Nanobody design against a bacterial putative zinc ribbon domain-containing protein

The target was a putative zinc ribbon domain-containing protein from bacteria, possibly a single domain of it.

Target sequence: MDKFCYSCGAPLDMPDFKGISEDYCKFCIDEQGSIKPRDEIQAVVAEWLKTWQPNLNDKTALERAASYMKAMPAWAD

Starting nanobody (VHH) sequence: QLQLQESGPGLVKPSETLSLTCTVSGGSISSGGNLWSWIRQPPGKGLEWIGHILIGETLEYNPSLENRVTISVDTSKNQFSLKLSSVTAADTAVYYCARMVFNFGGGSASYYRGQGTLVTVSS

The predicted pose of the binder on its target:
């Protein structure tokens, strides 16, 4: 089975994403191995969505990033 | 290994509805955090995102198409589908289903997609 970051969904079997954690990619954890703030990760996801969804303004990108992250184990209620 | 395959009619008449199905194997479409997507490439042009579904959360569509597009899912068959209504010759393209995956470096290059299926809109 493919394994994906519990926070952002990045594929953990790829060297570019793999870090010290079994469950989180290297970009979602700080130097101490703790998960970064939700808002910081959400902002990065929002910028990613803007790279391929046409005419996506900042407000809508942040809203869609929040919905995307809500489906992730780290951020699900 | 995850695989996606498009199926559906290759020829659609103007004003009718284009209908395609993507069958996913090697993994469940119900896995969280996946943007199950439709994209297309008109002849001689770049890729255009049509829309995606985040199962259990949201459906998002390209604003230029949103009045004509519907994406749906059938989890029991591990499939998701595209309907594009009121087609014209401008909708002739190779259609791909895809799994869009977050890429930390920007850009949307990291995804799995099917081999593509040509849909021609013609009388």
């Amino acid at each position: 089975m493919d394994k994906f970051c519990y926070s952002c969904g990045a594929p953990l079997d790829m060297p570019d994403f793999k870090g010290i954690s079994e469950d989180y990619c290297k970009f979602c954890i700080d130097e101490q191995g703790s998960i970064k703030p939700r808002d910081e990760i959400q902002a990065v996801v929002a910028e990613w969505l803007k790279t391929w969804q046409p005419n996506l303004n900042d407000k809508t990108a942040l809203e869609r990033a929040a919905s995307y992250m809500k489906a992730m184990p780290a951020w699900a209620d | 290994q995850l695989q996606l395959q498009e199926s559906g009619p290759g020829l659609v008449k103007p004003s009718e509805t284009l209908s395609l199905t993507c069958t996913v194997s090697g993994g469940s479409i119900s896995s969280g955090g996946n943007l199950w997507s439709w994209i297309r490439q008109p002849p001689g042009k770049g890729l255009e995102w049509i829309g995606h579904i985040l199962i259990g959360e949201t459906l998002e569509y390209n604003p230029s198409l949103e009045n004509r597009v519907t994406i749906s899912v059938d989890t029991s068959k591990n499939q998701f589908s595209l309907k594009l209504s009121s087609v014209t010759a401008a909708d002739t393209a190779v259609y791909y289903c895809a799994r869009m995956v977050f890429n930390f470096g920007g850009g949307s290059a990291s995804y799995y997609r099917g081999q593509g299926t040509l849909v021609t809109v013609s009388s």

The site combined target loop residues, including Phe4, Tyr6, Cys8 and Pro11, with helical residues such as Phe17, Trp48, Trp52, Arg64 and Tyr68. Numbering runs sequentially along each chain, with no antibody scheme. Edited residues were always the binder's, and their contact partners the target's. All structures and outcomes are model predictions, and experiments might disagree.

The starting nanobody was the initial working design. The first variant combined Gly32Leu, Glu60Asp and Phe102Arg. Gly32 in CDR1 had grazed target Ala71, Glu60 in CDR2 had formed a salt bridge with Arg64, and Phe102 in CDR3 had nestled among Cys8, Ala10, Val44, Val45 and Trp48. The edits were predicted to destabilize the complex and were dropped. No reliable binding geometry emerged, perhaps because a charge had entered a nonpolar pocket.

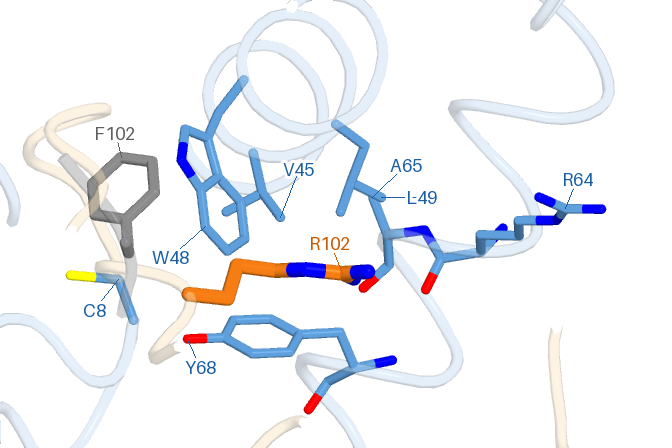
Phe102Arg, laid onto the earlier design's pose near target Cys8, Val45 and Trp48, with the old side chain gray, the new one orange and target residues blue. In every panel, a dashed line is a polar contact in that particular model; only those that persist from model to model count as bonds in the text.

Glu57Lys, at a CDR2 position resting against target Lys70, was paired with Phe102Arg in the same pocket. This probably left the binder binding less tightly. Again it could not be placed with confidence, making the shared arginine the likeliest cause.

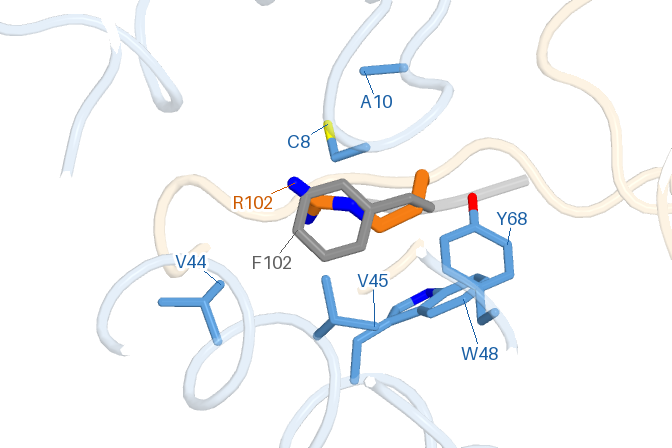
Phe102Arg among target Cys8, Ala10, Val44, Val45 and Trp48.

Gly32Tyr replaced the glycine near target Ala71, and Phe104Pro replaced a CDR3 ring lying against Phe17 and Phe27. The variant was predicted to bind more avidly and became the working design. Tyr32 hydrogen-bonded to the target's Phe4 backbone and contacted Phe4, Tyr6, Met72 and Pro73, while Pro104 kept both aromatic partners and added Ala10. The tyrosine may have covered unused nonpolar surface while the proline stiffened its loop.

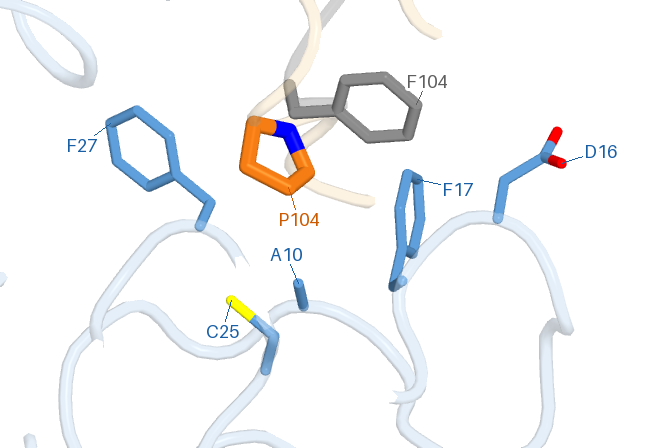
Phe104Pro beside target Ala10, Phe17 and Phe27.

Tyr32Arg exchanged that tyrosine on the target's Phe4 patch, and Thr58Ile changed a CDR2 residue brushing Ser67. The computed outcome was a less stable complex. Arg32 only skimmed Lys70, Ala71 and Ala76, and Ile58 found no lasting partner. A new salt bridge from binder Arg99 to target Asp2 apparently could not make up for the ring.

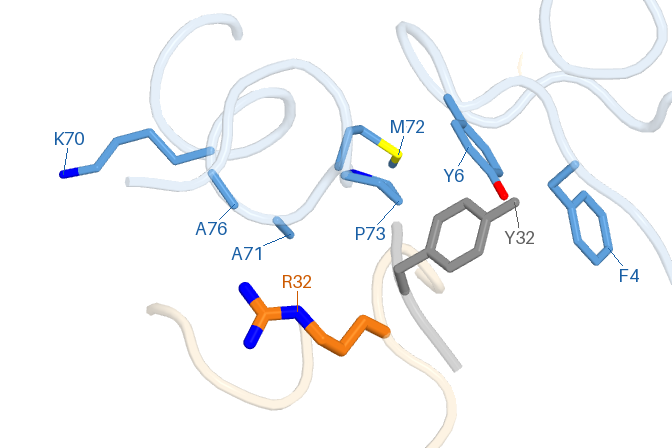
Tyr32Arg near target Phe4, Tyr6, Ala71 and Pro73.

Gly33Glu and Leu35Thr both altered CDR1, where Gly33 had lightly touched target Tyr68, Ala71 and Met72, and Leu35 had leaned on Trp48, Trp52 and Tyr68. Predicted binding was far less tight, and no dependable pose was found. Charged and polar groups probably suited this aromatic surface poorly, though neither edit was tested alone.

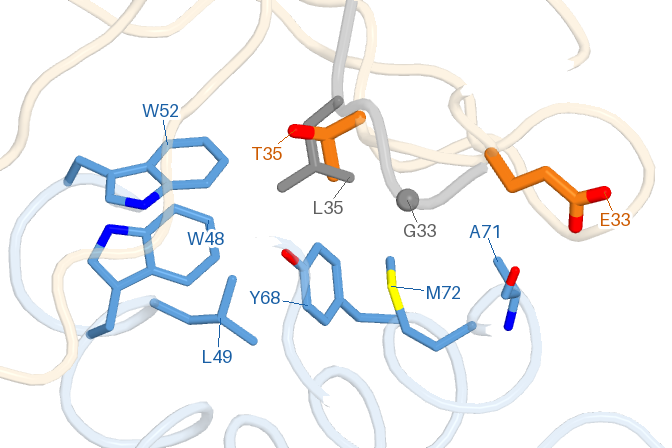
Leu35Thr and Gly33Glu near target Trp48, Trp52, Tyr68 and Met72.

Glu57Arg came with Ala109Pro and Ser110Leu in CDR3. Glu57 had by now only grazed target Ser67, Lys70 and Ala71, Ala109 had brushed Trp48, and Ser110 had lacked a regular partner. The variant was expected to bind more avidly, and all three edits were kept. Arg57 hydrogen-bonded to the Lys70 backbone, Pro109 sat against Trp48 and Trp52, and Leu110 covered Pro11 and Phe17. Binder Arg99 also paired with target Asp2. Added nonpolar burial and polar bonds plausibly outweighed some packing lost elsewhere.

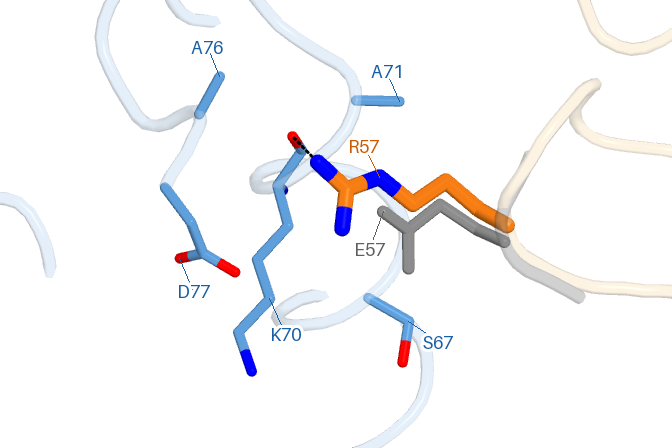
Glu57Arg near target Ser67, Lys70 and Ala71.

Arg99Phe and Leu110His changed the CDR3 residues engaging target Asp2 and Phe4, and Pro11 and Phe17, respectively. They were predicted to destabilize the complex greatly. Phe99 kept Phe4 but lost the salt bridge, His110 met Met14 instead, and binder Gly107 lost its backbone hydrogen bond to target Trp48. Either the missing charge pair or the lost leucine packing could have been responsible.

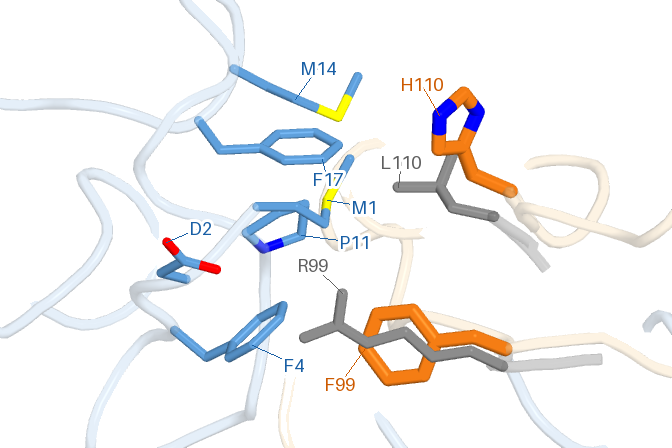
Arg99Phe and Leu110His near target Asp2, Phe4, Pro11, Met14 and Phe17.

Tyr32Gly and Pro104Phe restored two starting residues. Tyr32 had contacted target Phe4, Tyr6 and Pro73, and Pro104 had contacted Ala10, Phe17 and Phe27. The reversal probably left binding much less tight. Gly32 merely grazed Ala71, Phe104 lay against Phe27 and Val44, and the bond from binder Gly107 to target Trp48 again disappeared. The tyrosine and proline, as a pair, still seemed important.

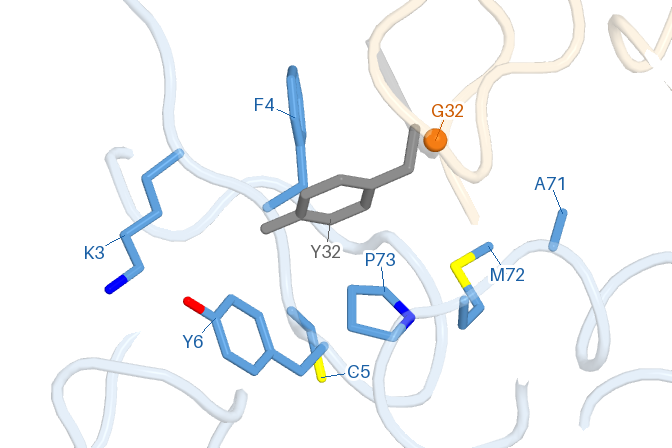
Tyr32Gly near target Phe4, Tyr6, Ala71 and Pro73.

Gly33Tyr added a ring near target Gly9, Tyr68 and Met72, while Arg99Lys changed the partner of Asp2 and Phe4. This variant was predicted to bind less avidly than the working design. Tyr33 reached Phe4, Gly9 and Met72, but binder Tyr32 lost its hydrogen bond and its contact with target Tyr6, suggesting competition between the neighbors. Lys99 did not maintain the salt bridge despite its charge.

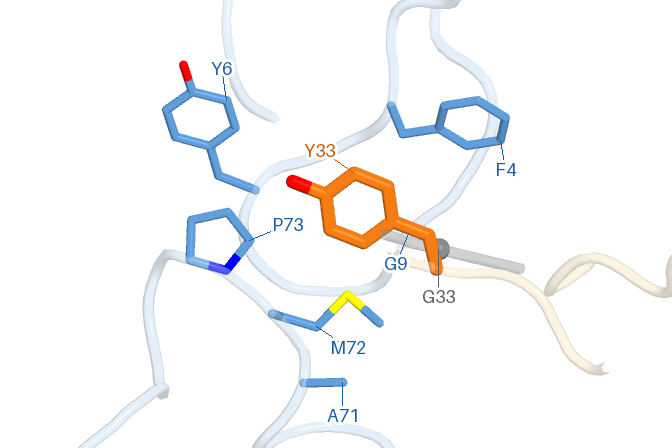
Gly33Tyr near target Phe4, Tyr6, Gly9 and Met72.

Gly33Met changed the same glycine, alongside Thr58Ser at the light contact with target Ser67. The modelled complex was destabilized. Met33 contacted Phe4 and Gly9, Ser58 had no persistent partner, and binder Tyr32 lost packing against target Phe4 and Tyr6. Position 33 again seemed to gain at its neighbor's expense.

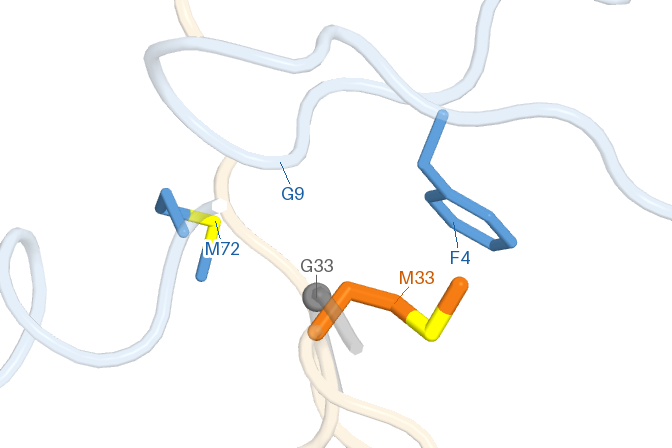
Gly33Met near target Phe4, Gly9 and Met72.

Tyr32Arg, on the target's Phe4 patch, was combined with Ser108Glu, at a CDR3 position brushing Trp48. The binder was expected to hold less tightly. Arg32 made only glancing contacts, Glu108 added none, and binder Arg57 lost its hydrogen bond to target Lys70. Removing the ring was the likelier cause.

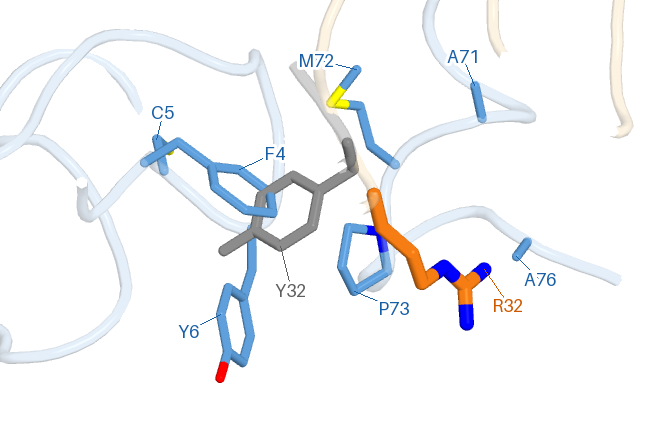
Tyr32Arg beside target Phe4, Tyr6, Ala71 and Pro73.

Phe102Val, Gly107Lys and Pro109Val all altered CDR3. Phe102 had filled its pocket, the Gly107 backbone had hydrogen-bonded to target Trp48 and Thr51, and Pro109 had spanned Trp48 and Trp52. The variant was predicted to bind less avidly. Val102 kept only Cys8 and Trp48, Lys107 lost the hydrogen bonds, and Val109 kept only Trp52. An underfilled pocket and a reshaped loop may both have contributed.

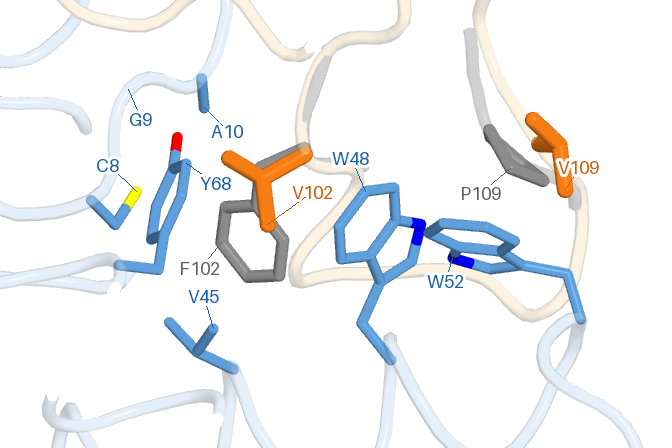
Phe102Val and Pro109Val near target Cys8, Val45, Trp48 and Trp52.

Glu60Asp shortened the residue bonded to target Gln53 and Arg64, and Gly105Arg added a CDR3 side chain near Phe17. The pair was predicted to stabilize the complex and was carried forward. Asp60 gave up Gln53 but kept the Arg64 salt bridge. Arg105 lay along Phe17 and paired with Asp16, which may have offset its closeness to the target's positive Lys26.

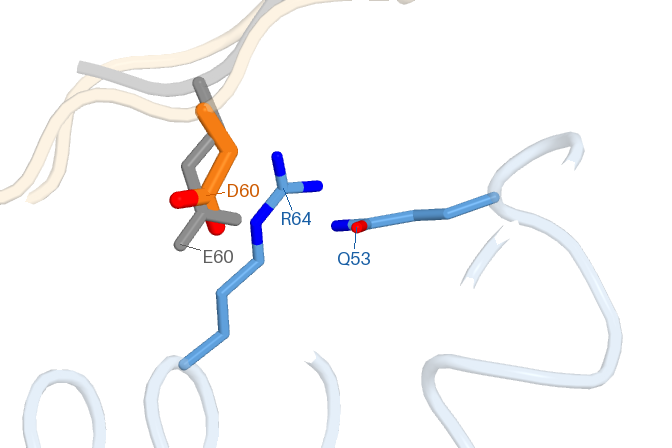
Glu60Asp beside target Gln53 and Arg64.

Gly33Trp, Asp60Glu and Pro109Ile came together. Gly33 had skimmed target Phe4, Gly9 and Met72, Asp60 had paired with Arg64, and Pro109 had touched Trp48 and Trp52. Computed binding was far less tight. Trp33 contacted Met72, Glu60 regained Gln53, and Ile109 lost Trp48. Binder Tyr32 lost both its bond and its packing with target Phe4, possibly crowded out by the tryptophan.

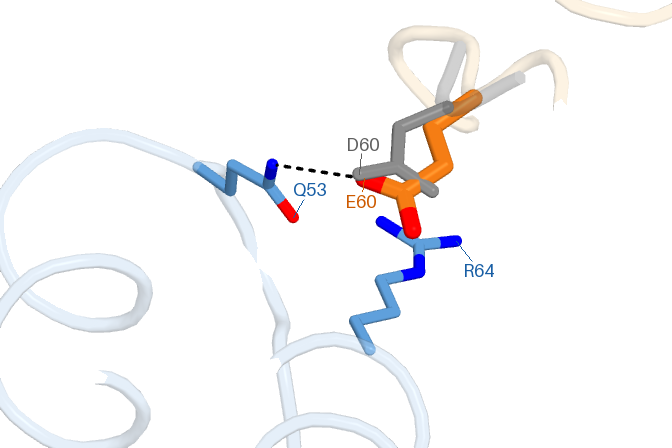
Asp60Glu beside target Gln53 and Arg64.

Val101Pro, Asn103Asp and Gly107Thr changed CDR3, where Val101 had rested on target Phe4 and Pro11, Asn103 had grazed Phe17 and Trp48, and Gly107 had bonded to Trp48 and Thr51. The variant was expected to bind less avidly. Pro101 and Asp103 kept those contacts, but Thr107 disengaged and binder Pro109 lost target Trp48. The loop may have needed glycine's backbone freedom at 107.

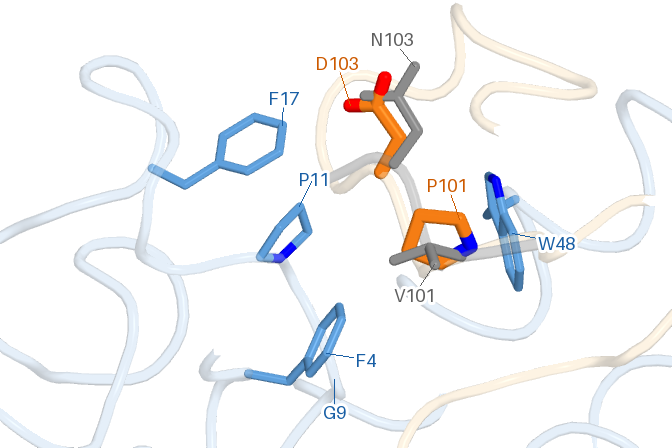
Val101Pro and Asn103Asp near target Phe4, Pro11, Phe17 and Trp48.

Tyr32Asn replaced the ring on the target's Phe4 patch, and Arg105Ile replaced the partner of Asp16 and Phe17. The predicted outcome was a much less stable complex. Asn32 touched the patch only faintly, while Ile105 contacted Phe17 and Phe27 without a salt bridge. Both losses plausibly mattered.

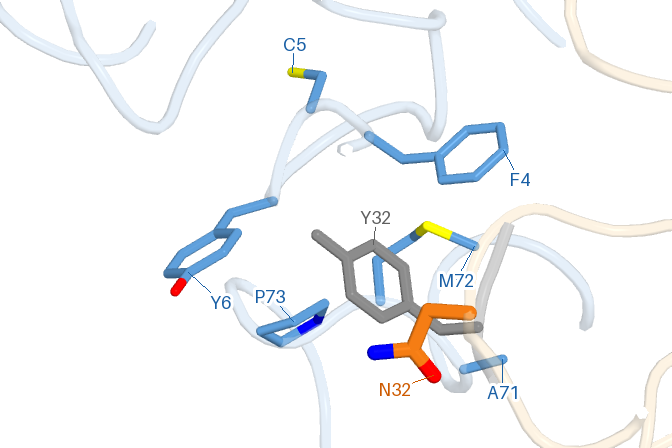
Tyr32Asn near target Phe4, Tyr6, Ala71 and Pro73.

Asp60Glu lengthened the partner of target Arg64, and Phe102Trp enlarged the ring among Cys8, Gly9, Ala10, Val45 and Trp48. Binding was predicted to be much less tight. Glu60 regained Gln53 and Trp102 traded Gly9 for Val44, while binder Pro104 and Arg105 lost target Ala10 and Phe17, respectively. The larger ring may have displaced the loop, although the contacts did not fully explain so large a drop.

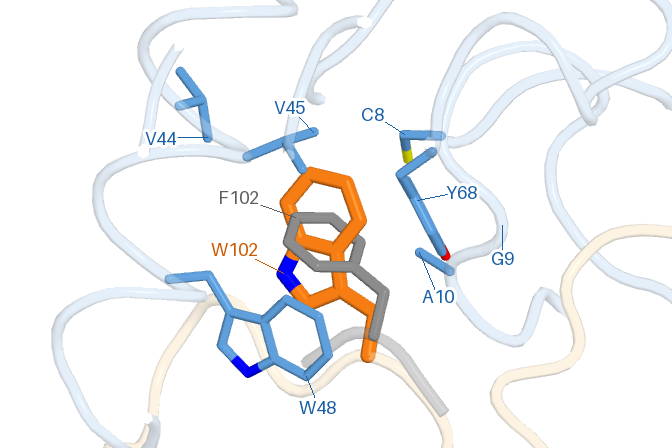
Phe102Trp among target Cys8, Ala10, Val44, Val45 and Trp48.

Tyr32Arg, on the target's Phe4 patch, was paired with Asn34Tyr, at a CDR1 position just reaching Phe4. The variant was modelled as binding less avidly. Arg32 hydrogen-bonded to the Ala71 backbone and Tyr34 to Asp2, but these bonds apparently could not replace the aromatic packing.

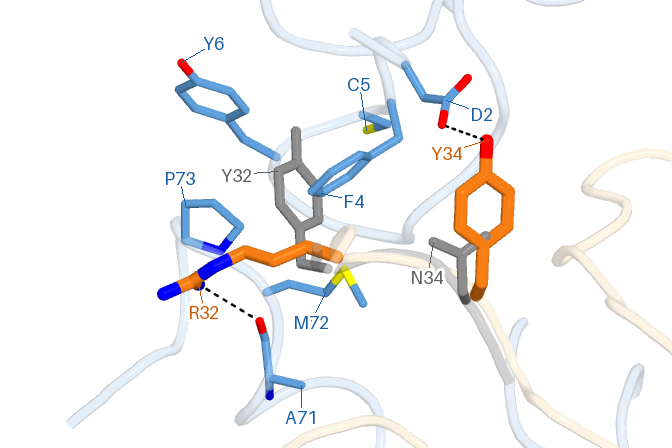
Tyr32Arg and Asn34Tyr near target Asp2, Phe4, Tyr6 and Ala71.

Gly33Phe changed the glycine skimming target Phe4, Gly9 and Met72, and Ser108Gly removed a side chain brushing Trp48. The edits were predicted to stabilize the complex and were kept. Phe33 settled against Phe4, and Gly108 lightly touched Trp48, Thr51 and Trp52. Unlike the tyrosine, methionine and tryptophan variants at 33, this one preserved binder Tyr32's contacts. That may explain the difference, though added flexibility at 108 could also have helped.

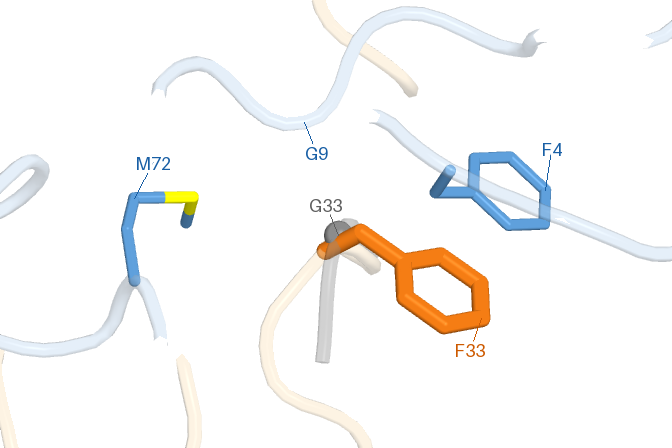
Gly33Phe near target Phe4, Gly9 and Met72.

This variant was the best overall, with a confidently modelled interface and far better predicted binding than the start. It carried Gly32Tyr, Gly33Phe, Glu57Arg, Glu60Asp, Phe104Pro, Gly105Arg, Ser108Gly, Ala109Pro and Ser110Leu.

Final sequence: QLQLQESGPGLVKPSETLSLTCTVSGGSISSYFNLWSWIRQPPGKGLEWIGHILIGRTLDYNPSLENRVTISVDTSKNQFSLKLSSVTAADTAVYYCARMVFNPRGGGPLYYRGQGTLVTVSS

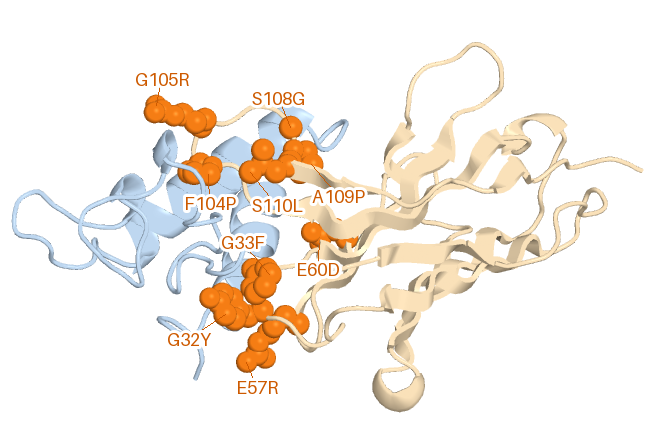
The final complex, with the target pale blue, the binder pale orange and side chains that differ from the start as orange spheres.

The predictions favored a binder that covered the target's nonpolar patches with closely fitting side chains. In CDR1, that meant Tyr32 on target Phe4, Tyr6, Met72 and Pro73, Phe33 sharing Phe4, and Leu35 against Trp48 and Tyr68. In CDR3, it meant Phe102 in the pocket between target Cys8 and Trp48, Pro104 and Leu110 around Phe17, Pro109 against Trp48 and Trp52, and Gly107 making backbone hydrogen bonds. Binder Trp49, His52 and Met100 also contacted target Trp52 but were never varied. The favored polar contacts ran from binder Arg57 to the target's Lys70 backbone and from binder Asp60 to target Arg64. Designs with arginine at 99 and 105 were also preferred, although neither salt bridge appeared in the final model.

The predictions disfavored variants that removed or disturbed binder Tyr32, put a charged, smaller or larger residue at 102, made 33 and 35 polar together, or replaced Gly107 or Pro109. Because every variant combined edits, these preferences remain inferences, best supported where several variants agreed, as at positions 32 and 102.